The target was coenzyme PQQ synthesis protein D (PqqD) from Sphingobacteriaceae.

Target sequence: MVNLQSILKRNDANFLASELGNETVIMDINTGDYLGLNEVSTDIWKMLQQPLAANDVVDNLLALYNVSRGECEKQTLAFLNQMLEQHMISISV

Starting nanobody, numbered sequentially: EVQLVESGGGLVQAGGSLRLSCVASGIFAFFLSSAWYRQPPGNERDWVATIRLSRTDYADSVKGRFTVSRDNAKNTLYLQMNSLEPEDTATYYCWDRTNDIWGQGTLVTVSS

The two are predicted to dock like this:
Amino acid sequence: MVNLQSILKRNDANFLASELGNETVIMDINTGDYLGLNEVSTDIWKMLQQPLAANDVVDNLLALYNVSRGECEKQTLAFLNQMLEQHMISISV
Amino acid sequence: EVQLVESGGGLVQAGGSLRLSCVASGIFAFFLSSAWYRQPPGNERDWVATIRLSRTDYADSVKGRFTVSRDNAKNTLYLQMNSLEPEDTATYYCWDRTNDIWGQGTLVTVSS
Repeated sequence: MVNLQSILKRNDANFLASELGNETVIMDINTGDYLGLNEVSTDIWKMLQQPLAANDVVDNLLALYNVSRGECEKQTLAFLNQMLEQHMISISV
Repeated sequence: EVQLVESGGGLVQAGGSLRLSCVASGIFAFFLSSAWYRQPPGNERDWVATIRLSRTDYADSVKGRFTVSRDNAKNTLYLQMNSLEPEDTATYYCWDRTNDIWGQGTLVTVSS
């Protein structure tokens, strides 16, 4: 499970991102499954180009969006845990 | 706060079609792994369809008739229901796994 101290790493070996029109699309190259990202999820994906702590993702989002820290932490962790479950990211040791 | 709102339900004759929508609202609205459930009158809530990334899965009773899809640019989950039968009469709910939240439901009534 992802917590605020978890350092997150994109699974770039198995997931490729592409810009299709105004949308970022991520594809699992092994299954062909894909996911279109919205604005906030695109921001998160781009932040993770380098390994980054979940708390740093939250700090960056708070600089971009007018939202309370509590809500941002809760929803960012929920989103990151879903990405982890889908193998789009991993937790670095 | 993320909220889900279903729409598109109504009364339709057997053999007809309906398209349900579920709109997620909030700054962090996003569908990644989501599902449709339905609750027939007087019964428990039953699983209908799941979407995870681009993979879809369906309950046997709806395969070939229902299609789940998603448009994250609009933060919307869809359920296309074709060849409706009276047994499809139910309140339909969308569920977002990420936030473990449910919409309020939209009633579908299929008359014979």

All structures and binding effects described here were computed, not measured.

## Candidate 1: F30M/L32I/S33N

In the binder's CDR1, Phe30 lay against target Leu35, Leu37, Asn38, Ser41 and Phe79, and Leu32 against Leu35, Gln82 and Gln86. Ser33 only grazed those glutamines. Predicted engagement improved over the start, making this the best design so far. The backbones of Met30 and Ile32 hydrogen-bonded to target Gln82, Ile32 reached Phe79, and Asn33 bonded to Glu85. Better anchoring on this helix may explain the gain.

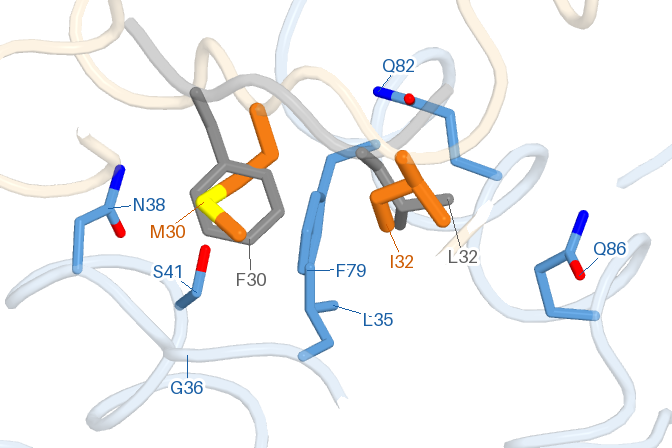
F30M and L32I near target Leu35, Phe79 and Gln82, with old side chains gray, new ones orange and target residues blue. Dashes in these pictures mark polar contacts in a single prediction; only those that persist from model to model count as bonds in the text.

## Candidate 2: D96N

Asp96, in CDR3, barely reached target Gln82. Binding after D96N was predicted to be weaker. Asn96 found no steady partner, and the binder lost hydrogen bonds to target Gln82, Glu85 and Gln86, suggesting an indirect effect on neighboring loops.

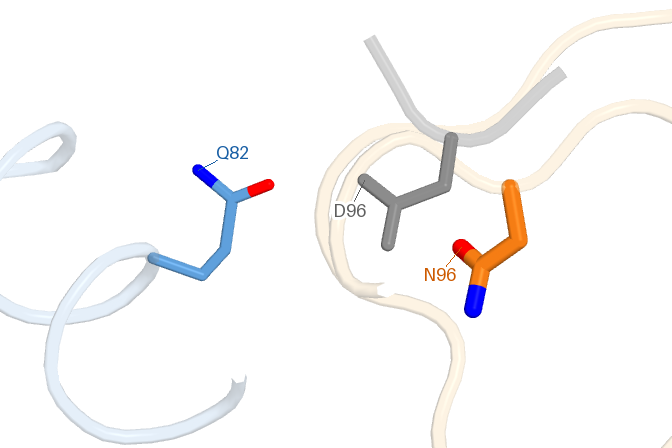
D96N beside target Gln82.

## Candidate 3: M30F

Binder Met30 touched target Leu35, Leu37, Asn38 and Phe79, and its backbone bonded to Gln82. Restoring phenylalanine was predicted to weaken binding. The ring kept the packing, but that backbone bond and Asn33's bond to target Glu85 disappeared. Flexible methionine probably let the loop settle better.

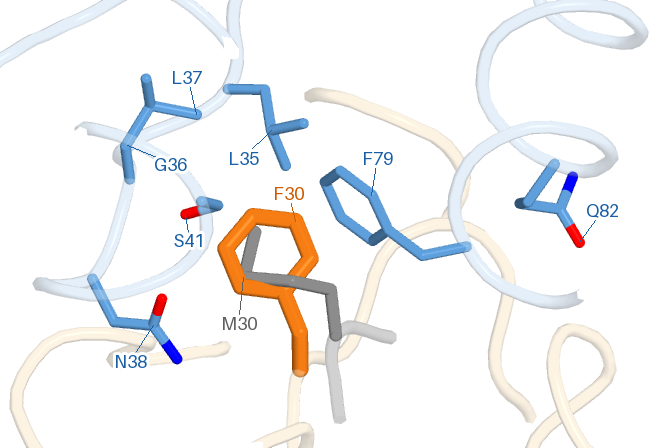
M30F among target Leu35, Leu37, Phe79 and Gln82.

## Candidate 4: F28G/M30F/I32L

Binder Phe28 rested on target Val40, Leu61, Cys72 and Gln75, while Met30 and Ile32 shared Leu35, Phe79 and Gln82. Modelled engagement fell far below the best design so far, and no reliable pose emerged. Glycine removes packing and loosens a loop, which may have compounded the two reversions.

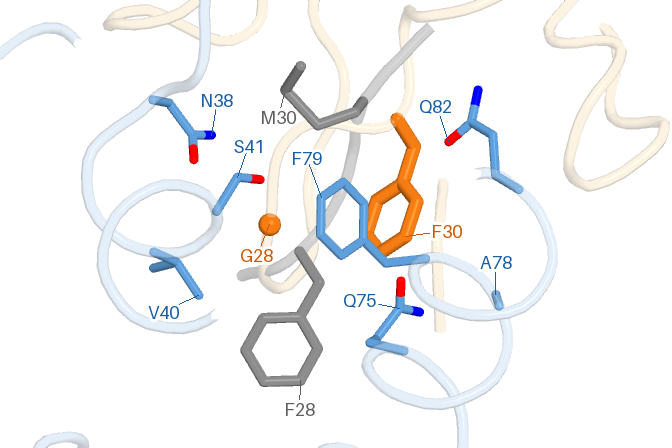
F28G and M30F near target Val40, Gln75 and Phe79.

## Candidate 5: R52I/S54K

In CDR2, Arg52 formed a salt bridge with target Asp33 and a hydrogen bond with Gln86. Ser54 bonded to the backbone of Tyr34, in a target strand. Predicted binding afterward was much weaker. Ile52 scarcely met Gln86, and Lys54 merely leaned on Tyr34. Losing these polar links was the likely cause.

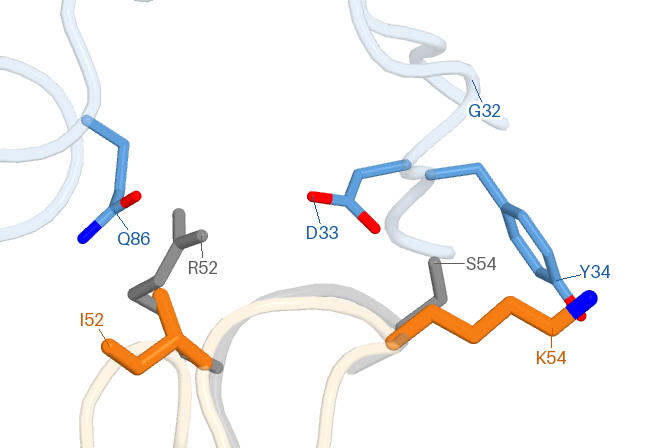
R52I and S54K near target Asp33, Tyr34 and Gln86.

## Candidate 6: T98V

Thr98, in CDR3, packed against target Asn81, Gln82 and Glu85 and hydrogen-bonded to Glu85. T98V weakened predicted binding. Valine, similar in shape but lacking a hydroxyl, kept the packing and lost the bond, so the hydroxyl appeared to matter.

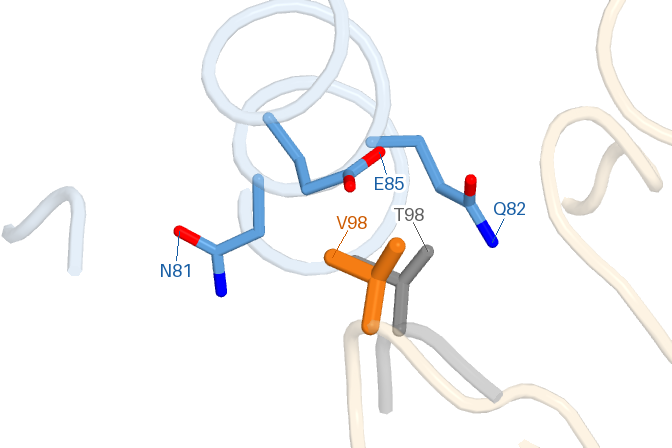
T98V beside target Asn81, Gln82 and Glu85.

## Candidate 7: M30R/F31N

Binder Met30 covered target Leu35, Leu37, Asn38 and Phe79, whereas Phe31 only brushed Gln82. The computed effect was reduced engagement. Arg30 retained only Phe79, and Asn31 made no lasting contact. A charge may have suited this largely nonpolar patch poorly, though neither replacement was tested alone.

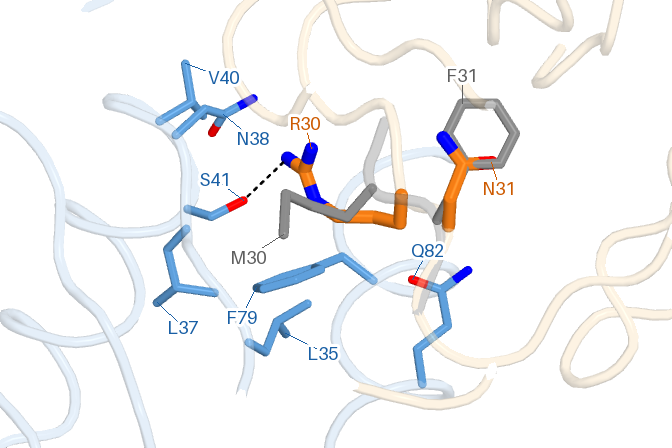
M30R and F31N near target Leu35, Leu37, Phe79 and Gln82.

## Candidate 8: F28V

Binder Phe28 sat against target Val40, Leu61, Cys72 and Gln75. Binding after F28V was predicted to be stronger, and this became the best design so far. Val28 touched Gln75 and Phe79, while the backbones of binder Ile27 and Ala29 gained bonds to target Asn38 and Ser41. The smaller side chain apparently let CDR1 reseat, although Met30 left Leu35 and Leu37.

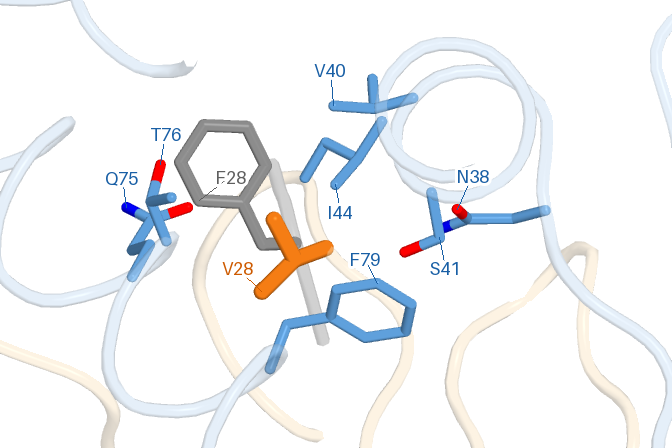
F28V among target Val40, Ser41, Gln75 and Phe79.

## Candidate 9: M30L

Binder Met30 now only skimmed target Ala78 and Gln82. M30L had essentially no effect on predicted binding and was not kept. Leu30 packed on Gln82. Having become peripheral, the position seemed to accept either flexible hydrophobic residue.

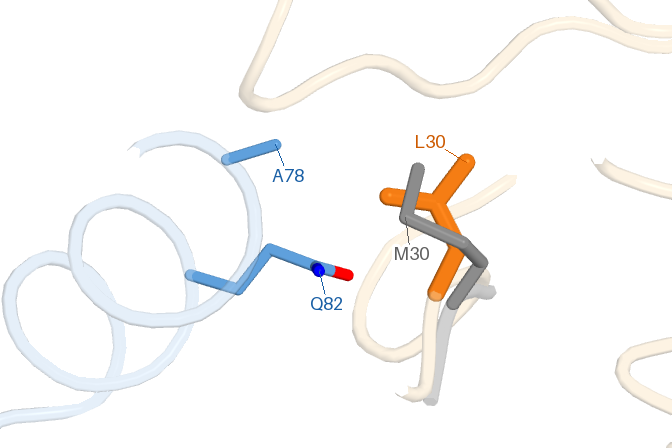
M30L beside target Ala78 and Gln82.

## Candidate 10: I27L/F31R/I32A

Binder Ile27 touched target Val40 and Tyr65, with backbone bonds to Asn38 and Gln75. The backbones of Phe31 and Ile32 bonded to Gln82, and Ile32 also contacted Leu35 and Gln86. Predicted engagement dropped sharply, and the binder could not be placed confidently. Alanine's lost packing may have contributed, but the three effects could not be separated.

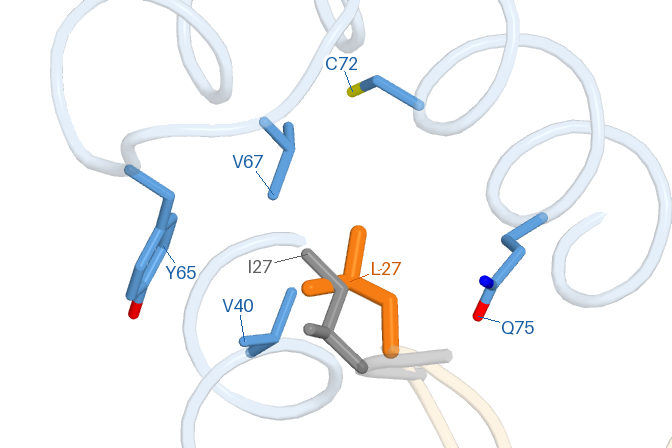
I27L near target Val40, Tyr65 and Gln75.

## Candidate 11: V28M/S54N/N99I

Binder Val28 touched target Gln75 and Phe79, Ser54 paired with the Tyr34 backbone, and Asn99 in CDR3 bonded to the Ala78 backbone. Modelled binding afterward was far weaker. The pose changed: Met28 reached target Val40, Val67 and Cys72, Asn54 moved to Gln86, and Ile99 to Glu71 and Lys74. These contacts apparently could not replace the bonds to the target's backbone.

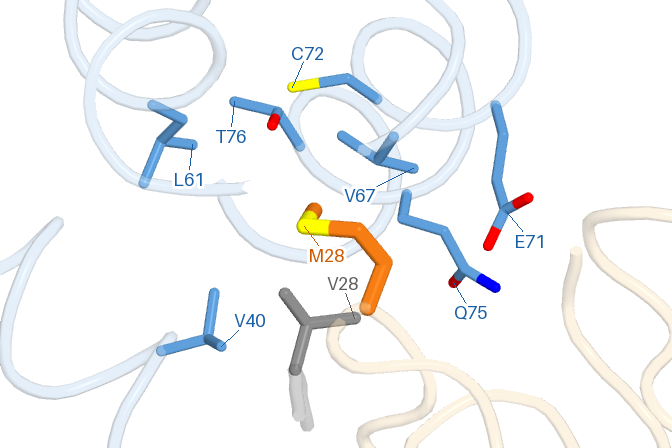
V28M near target Val40, Val67, Cys72 and Gln75, with the old binder laid onto this candidate's pose.

## Candidate 12: L53F/N99E

Leu53, in CDR2, nestled against target Asp33, Leu35, Gln86 and Met88, and binder Asn99 bonded to the Ala78 backbone. The pair was predicted to weaken binding. Phe53 added target Phe15 and Tyr34, but Glu99 lost the Ala78 bond, and binder Ala29 and Phe31 lost theirs to Gln82. The extra packing seemingly failed to compensate.

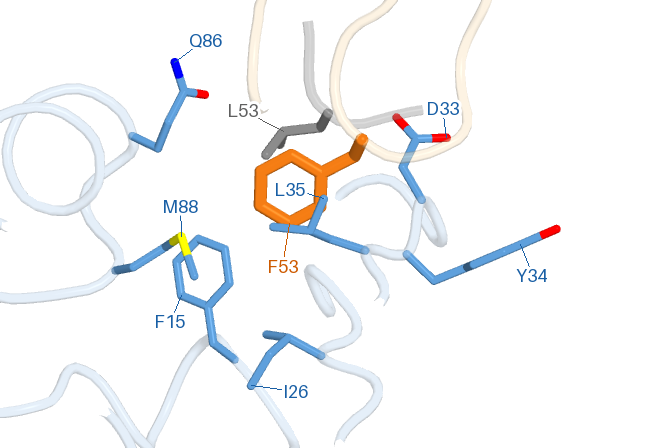
L53F among target Phe15, Tyr34, Leu35 and Met88.

## Candidate 13: I32K/R52N

Binder Ile32 packed on target Leu35, Gln82 and Gln86, and Arg52 bonded to Gln86. Computed engagement was greatly reduced, with no trustworthy pose. Lysine brought charge to a hydrophobic contact and asparagine shortened a polar reach; either could have been responsible.

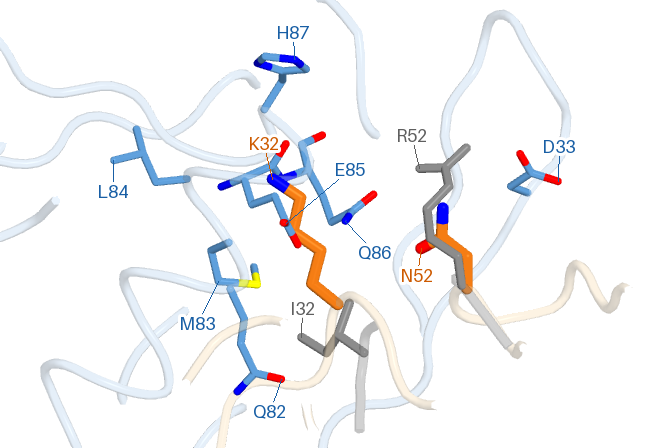
I32K and R52N, laid onto the earlier pose, near target Asp33, Gln82 and Gln86.

## Candidate 14: V28A/I32F

Binder Val28 contacted target Gln75 and Phe79, and Ile32 sat among Leu35, Gln82 and Gln86. Binding was expected to be much weaker afterward. Ala28 kept both partners and Phe32 reached Phe79, Met83 and Met88, but positions 29, 31 and 32 all lost backbone bonds to Gln82. The bulky ring may have displaced the loop, though alanine could have contributed.

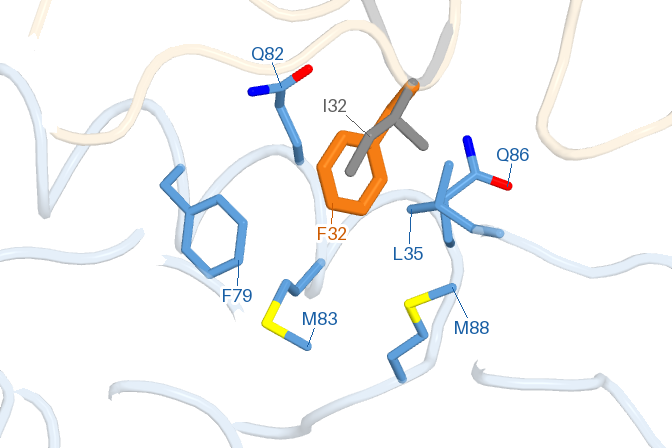
I32F among target Leu35, Phe79, Gln82 and Met83.

## Candidate 15: A29Q/D96N

Binder Ala29 touched target Phe79, with backbone bonds to Ser41 and Gln82, while Asp96 hardly met Gln82. The pair improved predicted binding and became the best design so far. Gln29 kept those contacts, packed on Leu37 and added hydrogen bonds to Ser41 and the backbones of Gly36 and Asn38. Asn96 now bonded to Gln82. Glutamine's long reach and amide plausibly helped, but D96N had failed alone only in an earlier background, so the credit remained uncertain.

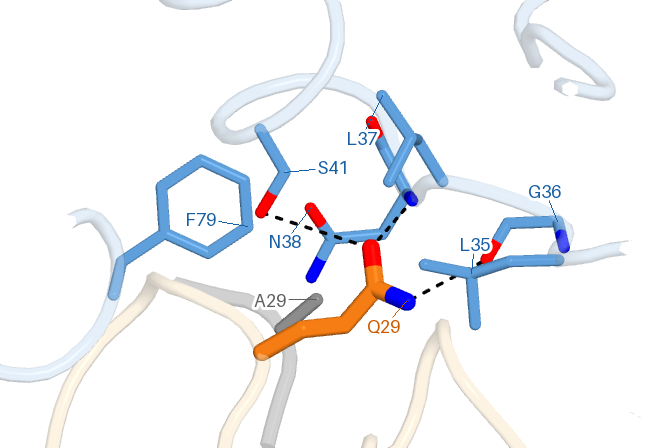
A29Q among target Gly36, Leu37, Asn38, Ser41 and Phe79.

## Candidate 16: I27E/R52L/S54I

Binder Ile27 lay on target Val40 and Tyr65, Arg52 engaged Asp33 and Gln86, and Ser54 bonded to the Tyr34 backbone. Predicted engagement was far lower, and no dependable pose was found. Putting charge on a nonpolar patch while making two polar anchors hydrophobic probably mismatched both sites.

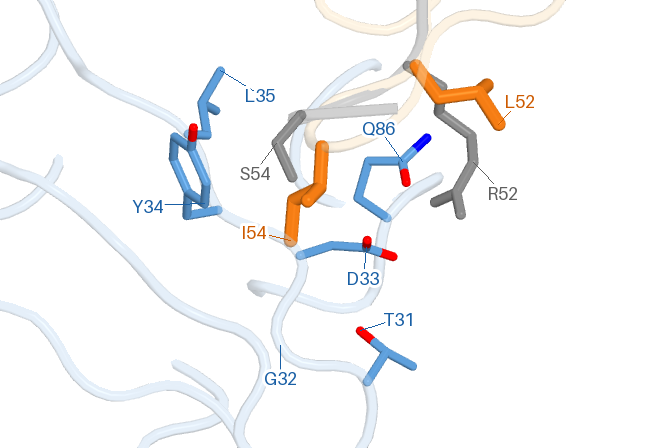
R52L and S54I, laid onto the earlier pose, near target Asp33, Tyr34 and Gln86.

## What the predictions favored

The best design overall was candidate 15, carrying F28V/A29Q/F30M/L32I/S33N/D96N. It was predicted to bind far better than the start, with a confidently modelled interface.

Final sequence: EVQLVESGGGLVQAGGSLRLSCVASGIVQMFINSAWYRQPPGNERDWVATIRLSRTDYADSVKGRFTVSRDNAKNTLYLQMNSLEPEDTATYYCWNRTNDIWGQGTLVTVSS

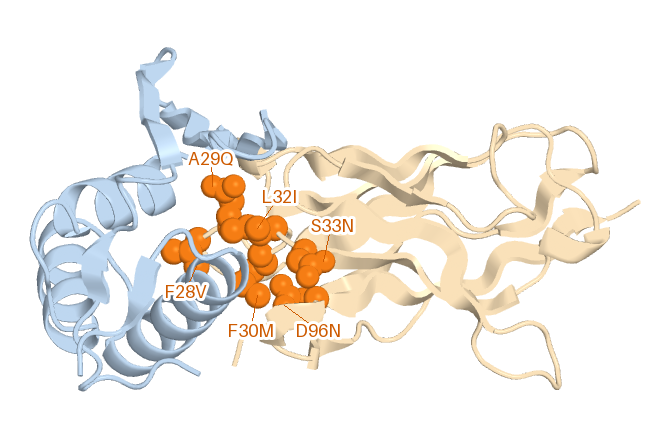
The final complex, with the target pale blue, the binder pale orange and side chains changed from the start as orange spheres.

In CDR1, the predictions favored aliphatic side chains against target Val40, Tyr65, Leu35 and Phe79: Ile27, a compact Val28 and Ile32, with methionine or leucine at 30. The best design paired these with Gln29, bonding to target Gly36, Asn38 and Ser41, and with backbone bonds to Gln82.

Elsewhere, they favored mostly polar partners. Binder Arg52 and Ser54 held target Asp33, Gln86 and the Tyr34 backbone, flanking a hydrophobic Leu53. Binder Asn33, Asn96, Thr98 and Asn99 hydrogen-bonded along the helix from target Ala78 to Glu85, with the Thr98 hydroxyl the most directly tested.

The predictions disfavored phenylalanine at 28 or 30, valine at 98, and Asn96 when it lacked a partner. Less certainly, because the replacements came in groups, they disfavored charges at CDR1's hydrophobic positions, a ring or alanine at 32, and loss of Arg52, Ser54 or Asn99. Extra packing generally did not pay when it cost hydrogen bonds.